Minibinder variants against a Bacteroidota helix-turn-helix regulator

A tryptophan beside a lysine marked one edge of the binding site on the target, a helix-turn-helix transcriptional regulator from Bacteroidota. The rest of the site mixed nonpolar patches with charged side chains. All structures and outcomes here were predicted by computer, and none was tested experimentally.

Target sequence: MKEKNLQNCPLTQALLVIGGKWKPIIISHLRKSPKRFGQLNALIPKISRKVLTTQLQELVRDELLTRQSYAEIPPRVEYRLTEKSKELVPIFKSMSEWGMYLVEKNSENKTLPNNGNRCTSTKIDHLD

Starting binder, 73 residues: GAEEVIDRIKILDLEEALVYFIMKLGLDDLPDEDIERVLKEAEEKGLSQRERLKKIYEIYERKRAEKEAEENQ

This is the structural model for those sequences.
């Protein structure tokens, strides 16, 4: 019910599509060139293959990536940013700089023992 | 400088630190193949996340120094 009332909010729509820890990381690695599944998995060592598959499927469904298959033996499949999703790269850069302020503030206060997980599991969940 | 960036990113996990590196330091000149090779070798050798980030930064520094030397000739 709340979600239907926010369907026309552009900011809410953007956050619904790009939210989560992996999608911005995946998009950022695709900024300059298309990449295969194995290349993305190598650049993101802690993502499981199952999760990476799901994230890529969602990104293709939401038209942030295109999936292209090349006729080779074995077939080569690449993922690429759409022209529209390239606009997200500078936005993620600005968000990352702002988020670094939060990470550093929390680290100076020494209030949480697990710094890395704190950055990836912050209060973004409240935006749902 | 460079050491300041390394000190800032050591509190991030590897995936977040790598993205921050690329975007903050303009490591777009660094070929993805070199990053992939370093990460693959580091996984095989069991290197820490900080050691992996240092190796990636060392590749960047080497490439940047080579460019500056060529421009000064």
């Amino acid at each position: 019910m709340k979600e239907k009332n926010l369907q026309n909010c552009p900011l809410t729509q953007a956050l619904l599509v790009i939210g989560g820890k992996w999608k911005p990381i995946i998009i950022s690695h695709l900024r300059k060139s298309p990449k295969r599944f194995g290349q993305l998995n190598a650049l993101i060592p802690k993502i499981s293959r199952k999760v990476l598959t799901t994230q890529l499927q969602e990104l293709v469904r939401d038209e942030l990536l295109t999936r292209q298959s090349y006729a080779e033996i074995p077939p080569r499949v690449e993922y690429r940013l759409t022209e529209k999703s390239k606009e997200l790269v500078p936005i993620f850069k600005s968000m990352s700089e702002w988020g670094m302020y939060l990470v550093e503030k929390n680290s100076e206060n020494k209030t949480l023992p697990n710094n890395g997980n704190r950055c990836t599991s912050t209060k973004i969940d409240h935006l749902d | 400088g460079a050491e300041e960036v390394i000190d800032r990113i050591k509190i991030l996990d590897l995936e977040e630190a790598l993205v921050y590196f690329i975007m903050k330091l303009g490591l777009d000149d660094l070929p993805d193949e070199d990053i992939e090779r370093v990460l693959k070798e580091a996984e095989e050798k069991g290197l820490s996340q900080r050691e992996r980030l240092k190796k990636i930064y060392e590749i960047y520094e080497r490439k940047r120094a080579e460019k500056e030397a060529e421009e000064n000739q």

The binder's second helix lay against target I25, S28 and H29, reaching toward the target's I44 to K46 loop and its E97. The first helix and following loop met target M100, V103 and E104. The next loop met target R31 and K32, and the third helix covered target L43. Each variant was made from the template, meaning the best design so far, and mutation positions always refer to the binder.

Variant 1. Changing E to Q at position 15 was predicted to make the binder bind worse. This second-helix glutamate had rested against target I44, P45 and K46, hydrogen bonding to the K46 backbone. Glutamine has a similar shape, yet the variant could not be placed reliably, suggesting that the negative charge mattered. The template was unchanged.

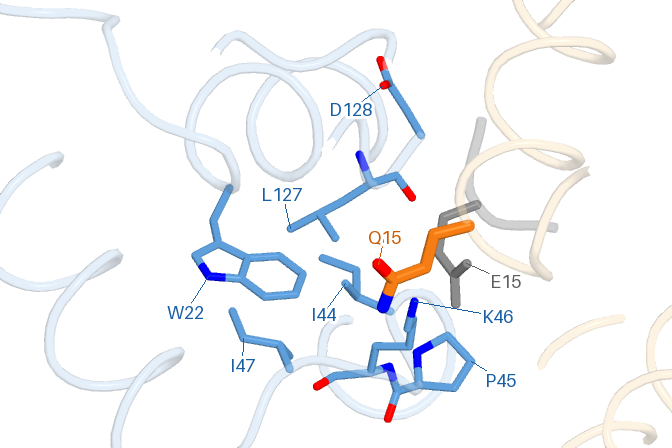
E to Q at position 15, with the old side chain gray, the new one orange, and target residues including W22, I44, P45 and K46 blue. These views use one predicted model apiece and draw its polar contacts as dashes; the text counts only contacts that most of the models share.

Variant 2. Introducing I to L at position 22 raised the predicted affinity. In the second helix, isoleucine had leaned on target R31, whereas leucine only grazed target H29 and R31. Elsewhere, binder E15 gained contact with target W22, so the differently branched side chain may have let the helix settle better. This variant became the template.

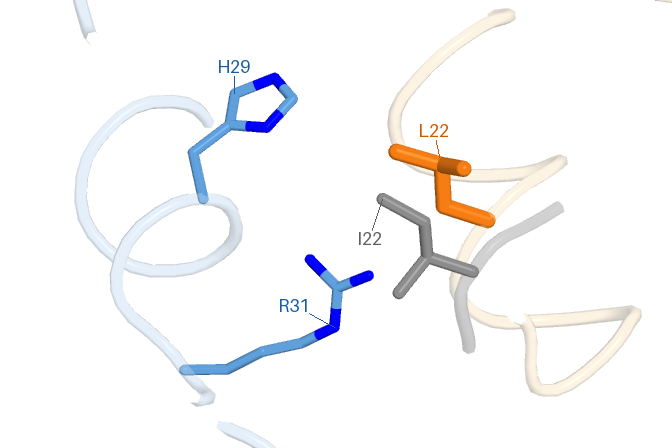
I to L at position 22, beside target H29 and R31.

Variant 3. D to Y at position 28 was computed to be strongly unfavorable. The loop aspartate had formed a salt bridge with target R31 and a backbone hydrogen bond to target K32. No dependable binding arrangement emerged with tyrosine, plausibly because a bulky neutral ring cannot replace that charge pairing. Aspartate stayed.

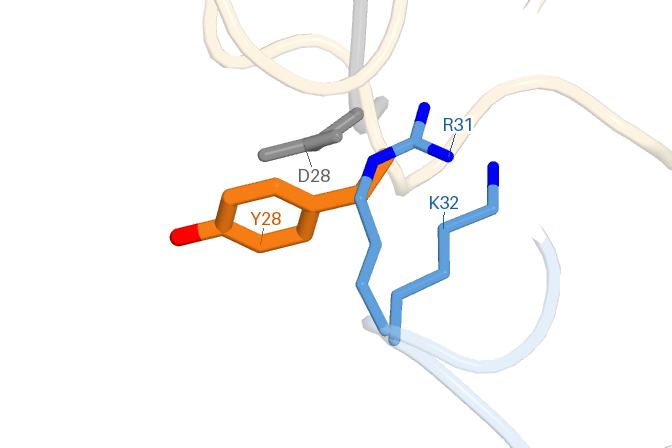
D to Y at position 28, overlaid on the earlier design's pose, with target R31 and K32.

Variant 4. Changing L to N at position 22 made the modelled binding far worse. Leucine had only brushed target H29 and R31, yet with asparagine the binder's placement became uncertain. Asparagine is more polar and less suited to helices than leucine or isoleucine, so it may have unsettled the second helix. Leucine was retained.

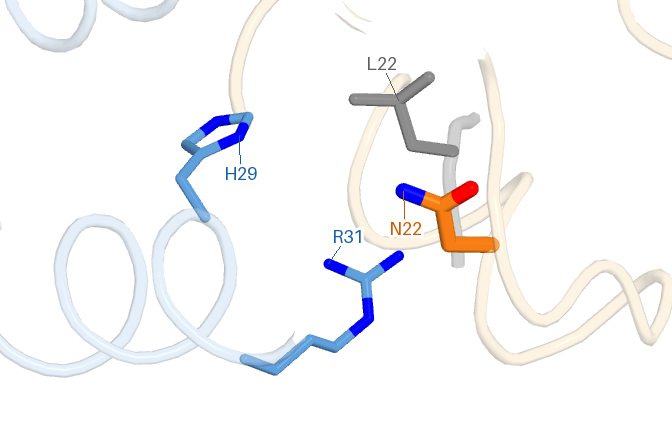
L to N at position 22, near target H29 and R31.

Variant 5. Introducing E to V at position 15 sharply lowered the predicted affinity. In this template, glutamate had touched target W22, I44 and K46 and hydrogen bonded to the K46 backbone. Valine gave no convincing complex, probably because it lacked glutamate's reach and charged tip, and it was dropped.

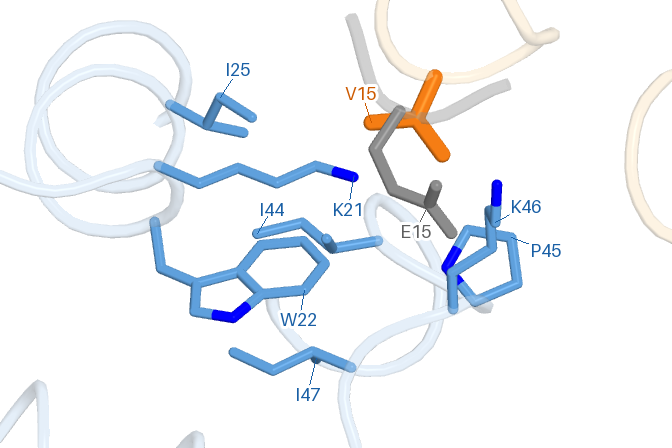
E to V at position 15, among target K21, W22, I44 and K46.

Variant 6. E to F at position 15 was also predicted to be highly unfavorable. An aromatic ring might seem a good partner for target W22, but it cannot accept the hydrogen bond that glutamate took from the target backbone. The variant found no well-defined position on the target and was set aside.

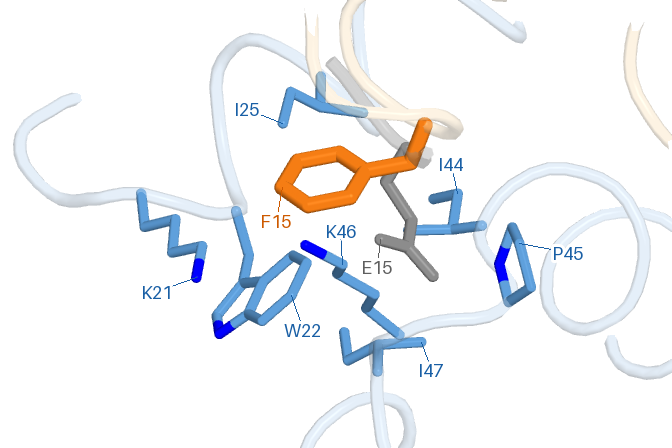
E to F at position 15, with target K21, W22, I44 and K46.

Variant 7. Changing E to L at position 15 was predicted to make binding much worse, with no trustworthy pose. Leucine suits helices well, so a poor helix former was an unlikely explanation. Losing the carboxylate beside the target's K46 loop better fitted all the substitutions so far. The template kept glutamate.

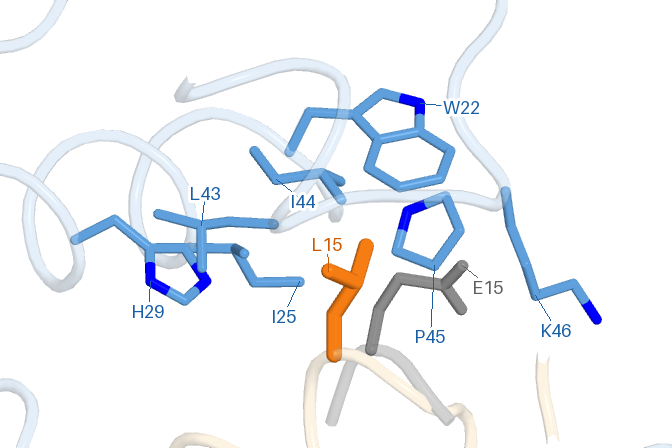
E to L at position 15, near target W22, I44, P45 and K46.

Variant 8. Introducing Y to H at position 20 left the predicted affinity about the same. The second-helix tyrosine had lain against target S96, E97 and M100, hydrogen bonding to E97. Histidine kept those neighbors and bonded to target S96 instead, suggesting that either polar ring could serve. Tyrosine remained in the template.

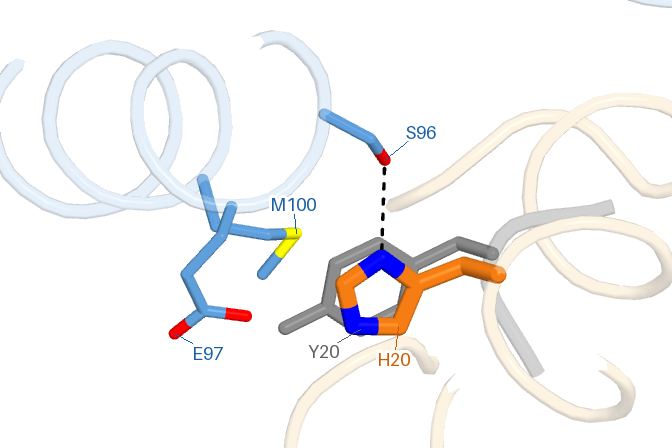
Y to H at position 20, beside target S96, E97 and M100.

Variant 9. Y to E at position 20 was strongly unfavorable in the prediction, which left the binding geometry unresolved. The mutation removed the ring that had covered target M100 and put a negative charge where tyrosine had met target E97. Lost packing and repulsion could both have contributed. It was not kept.

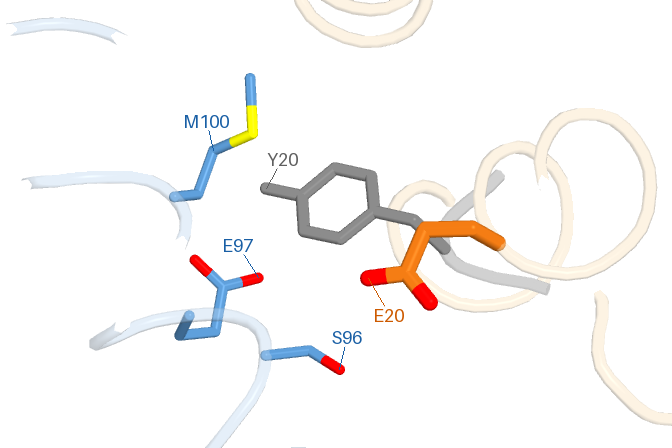
Y to E at position 20, superimposed on the earlier design's pose, with target S96, E97 and M100.

Variant 10. Changing I to H at position 11 improved the modelled binding. The loop isoleucine had touched target V103, while histidine made no lasting target contact. Meanwhile, binder E15 gave up target I44 and the K46 backbone bond, gaining a salt bridge with target K21 and contact with target I25. The benefit may therefore have been indirect. This variant became the template, carrying binder H11 and L22.

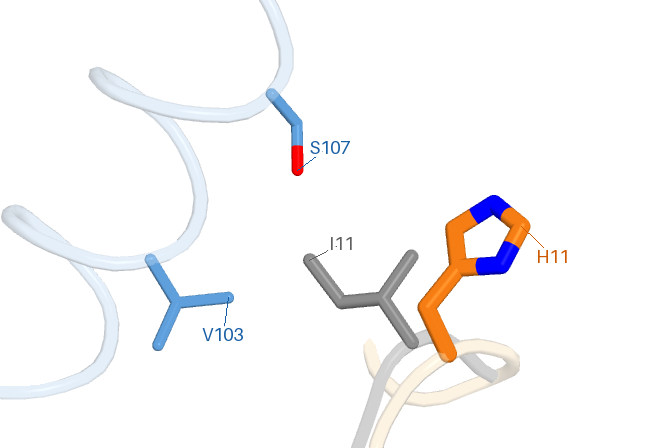
I to H at position 11, with target V103 and S107.

Variant 11. Introducing I to W at position 35 greatly lowered the computed affinity. The third-helix isoleucine had nestled against target L43, a pairing of modestly sized nonpolar side chains. With tryptophan the binder could not be positioned with confidence, perhaps because the large ring crowded that patch. Isoleucine stayed.

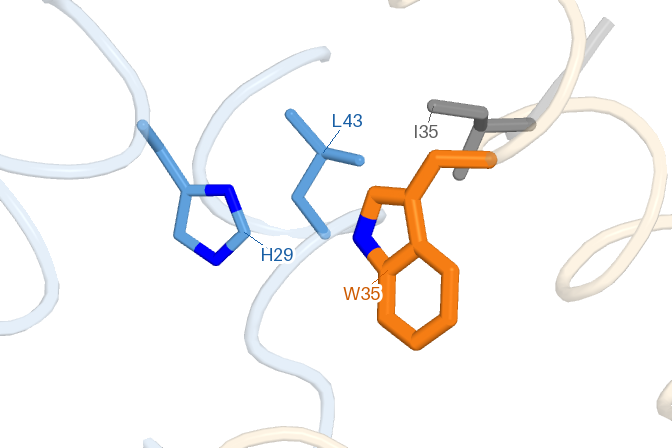
I to W at position 35, near target H29 and L43.

Variant 12. K to R at position 24 was predicted to be very unfavorable. The second-helix lysine had formed a salt bridge with target E97. Arginine preserved the positive charge but yielded no reliable complex, and the contacts did not explain so large a loss. Lysine was retained.

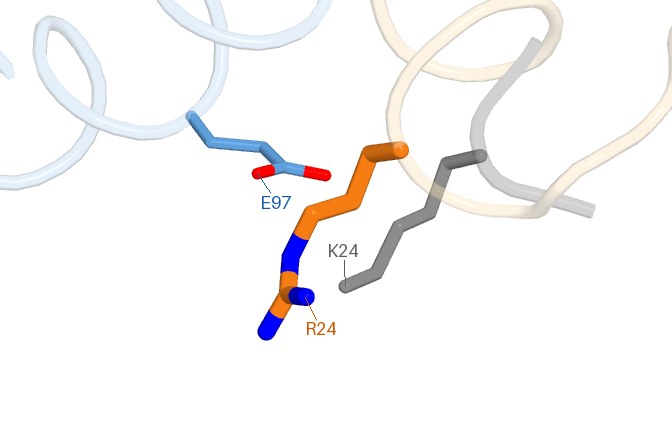
K to R at position 24, beside target E97.

Variant 13. Changing R to T at position 8 made the predicted binding worse. From the first helix, arginine had formed salt bridges with target E97 and E104 and lain across target M100. Threonine, short and neutral, only skimmed that methionine, so lost charge pairing was a likely cause. Target P45 also exchanged binder L14 for L39, and binder E36 lost target Q39. Arginine stayed.

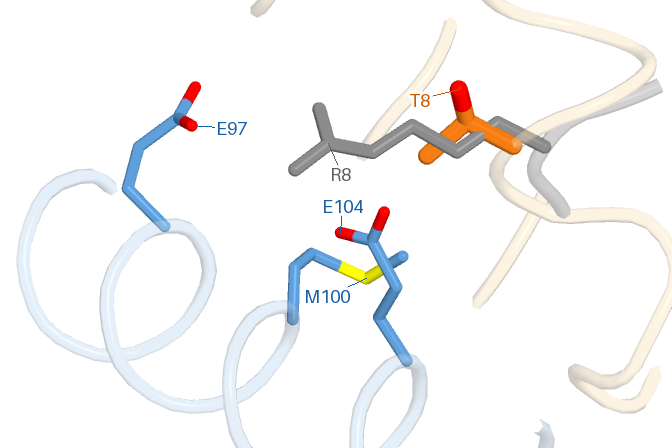
R to T at position 8, with target E97, M100 and E104.

Variant 14. Introducing E to M at position 15 steeply lowered the expected affinity. Glutamate now lay against target K21, W22 and I25, forming a salt bridge with the lysine. Methionine offered length and flexibility but gave no settled pose, again pointing to a need for the charge. It was discarded.

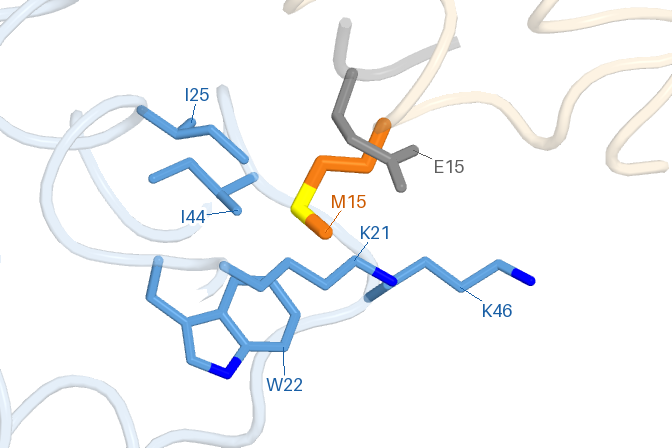
E to M at position 15, among target K21, W22 and I25.

Variant 15. E to I at position 36 was computed to be favorable. The third-helix glutamate had touched target Q39, A42 and L43 without forming a salt bridge. Isoleucine kept only target A42 and L43, nonpolar neighbors that probably suited it better than they did a charged group. The mutation joined the template.

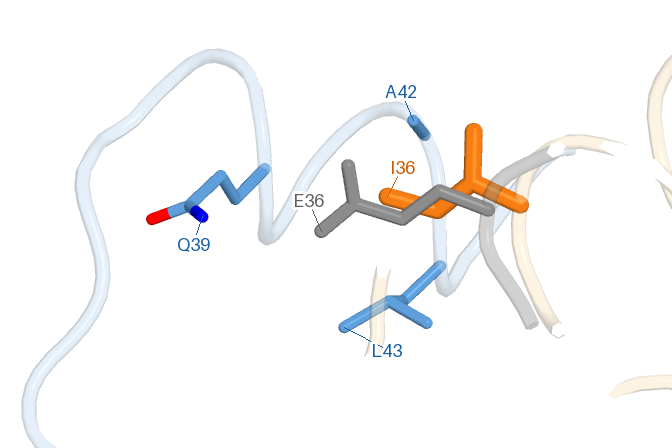
E to I at position 36, beside target Q39, A42 and L43.

Variant 16. Changing Y to E at position 20, now on the updated template, was predicted to make binding worse. The loss was milder than before, and contacts could be read. Glutamate hydrogen bonded to target S96 but lost tyrosine's contacts with target E97 and M100. Binder L12 also left target M100, while binder H11 gained a hydrogen bond to target S107. The new bonds apparently did not repay the lost packing, and tyrosine stayed.

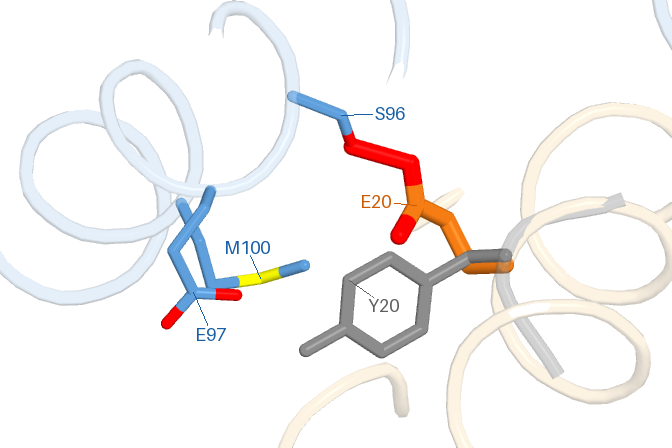
Y to E at position 20, near target S96, E97 and M100.

Variant 17. Introducing P to V at position 31 lowered the predicted affinity. The loop proline had lightly touched target K32. Valine made no consistent target contact, and binder D28 lost its backbone hydrogen bond to that lysine. Proline's rigidity may have held the loop in shape, and the template kept it.

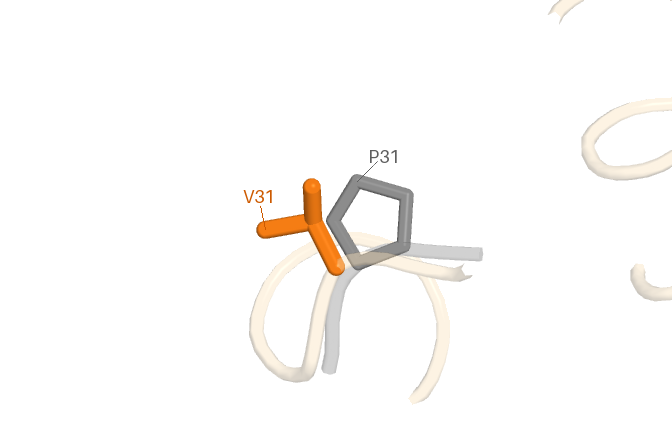
P to V at position 31, with no target residue close enough to be drawn.

The best design overall was variant 15, which combined I to H at position 11, I to L at position 22 and E to I at position 36. It ranked far above the start, and its interface was predicted with confidence.

Final binder: GAEEVIDRIKHLDLEEALVYFLMKLGLDDLPDEDIIRVLKEAEEKGLSQRERLKKIYEIYERKRAEKEAEENQ

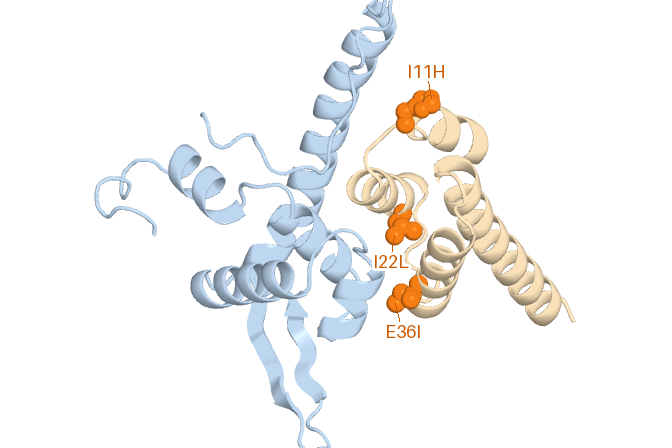
The whole final complex, with the target pale blue, the binder pale orange and the side chains that differ from the start as orange spheres.

Taken together, the predictions favored a binder with specific charges around a nonpolar center. Glutamate at position 15 outranked every replacement, and in the final complex it again touched target W22 and I44 and bonded to the target's K46 backbone. The predictions also favored arginine at position 8 for target E97 and E104, lysine at 24 for target E97, and aspartate at 28 for target R31.

For packing, they favored a polar ring, tyrosine or histidine, at position 20 over target M100, and isoleucines at 35 and 36 against target L43. Binder L18, V19, M23 and L39 also lined the interface but were never varied. Histidine at 11, leucine at 22 and proline at 31 were preferred despite little direct contact. The predictions argued against neutralizing positions 8, 15 or 28, and against glutamate at 20, asparagine at 22, arginine at 24, valine at 31 or a bulky tryptophan at 35.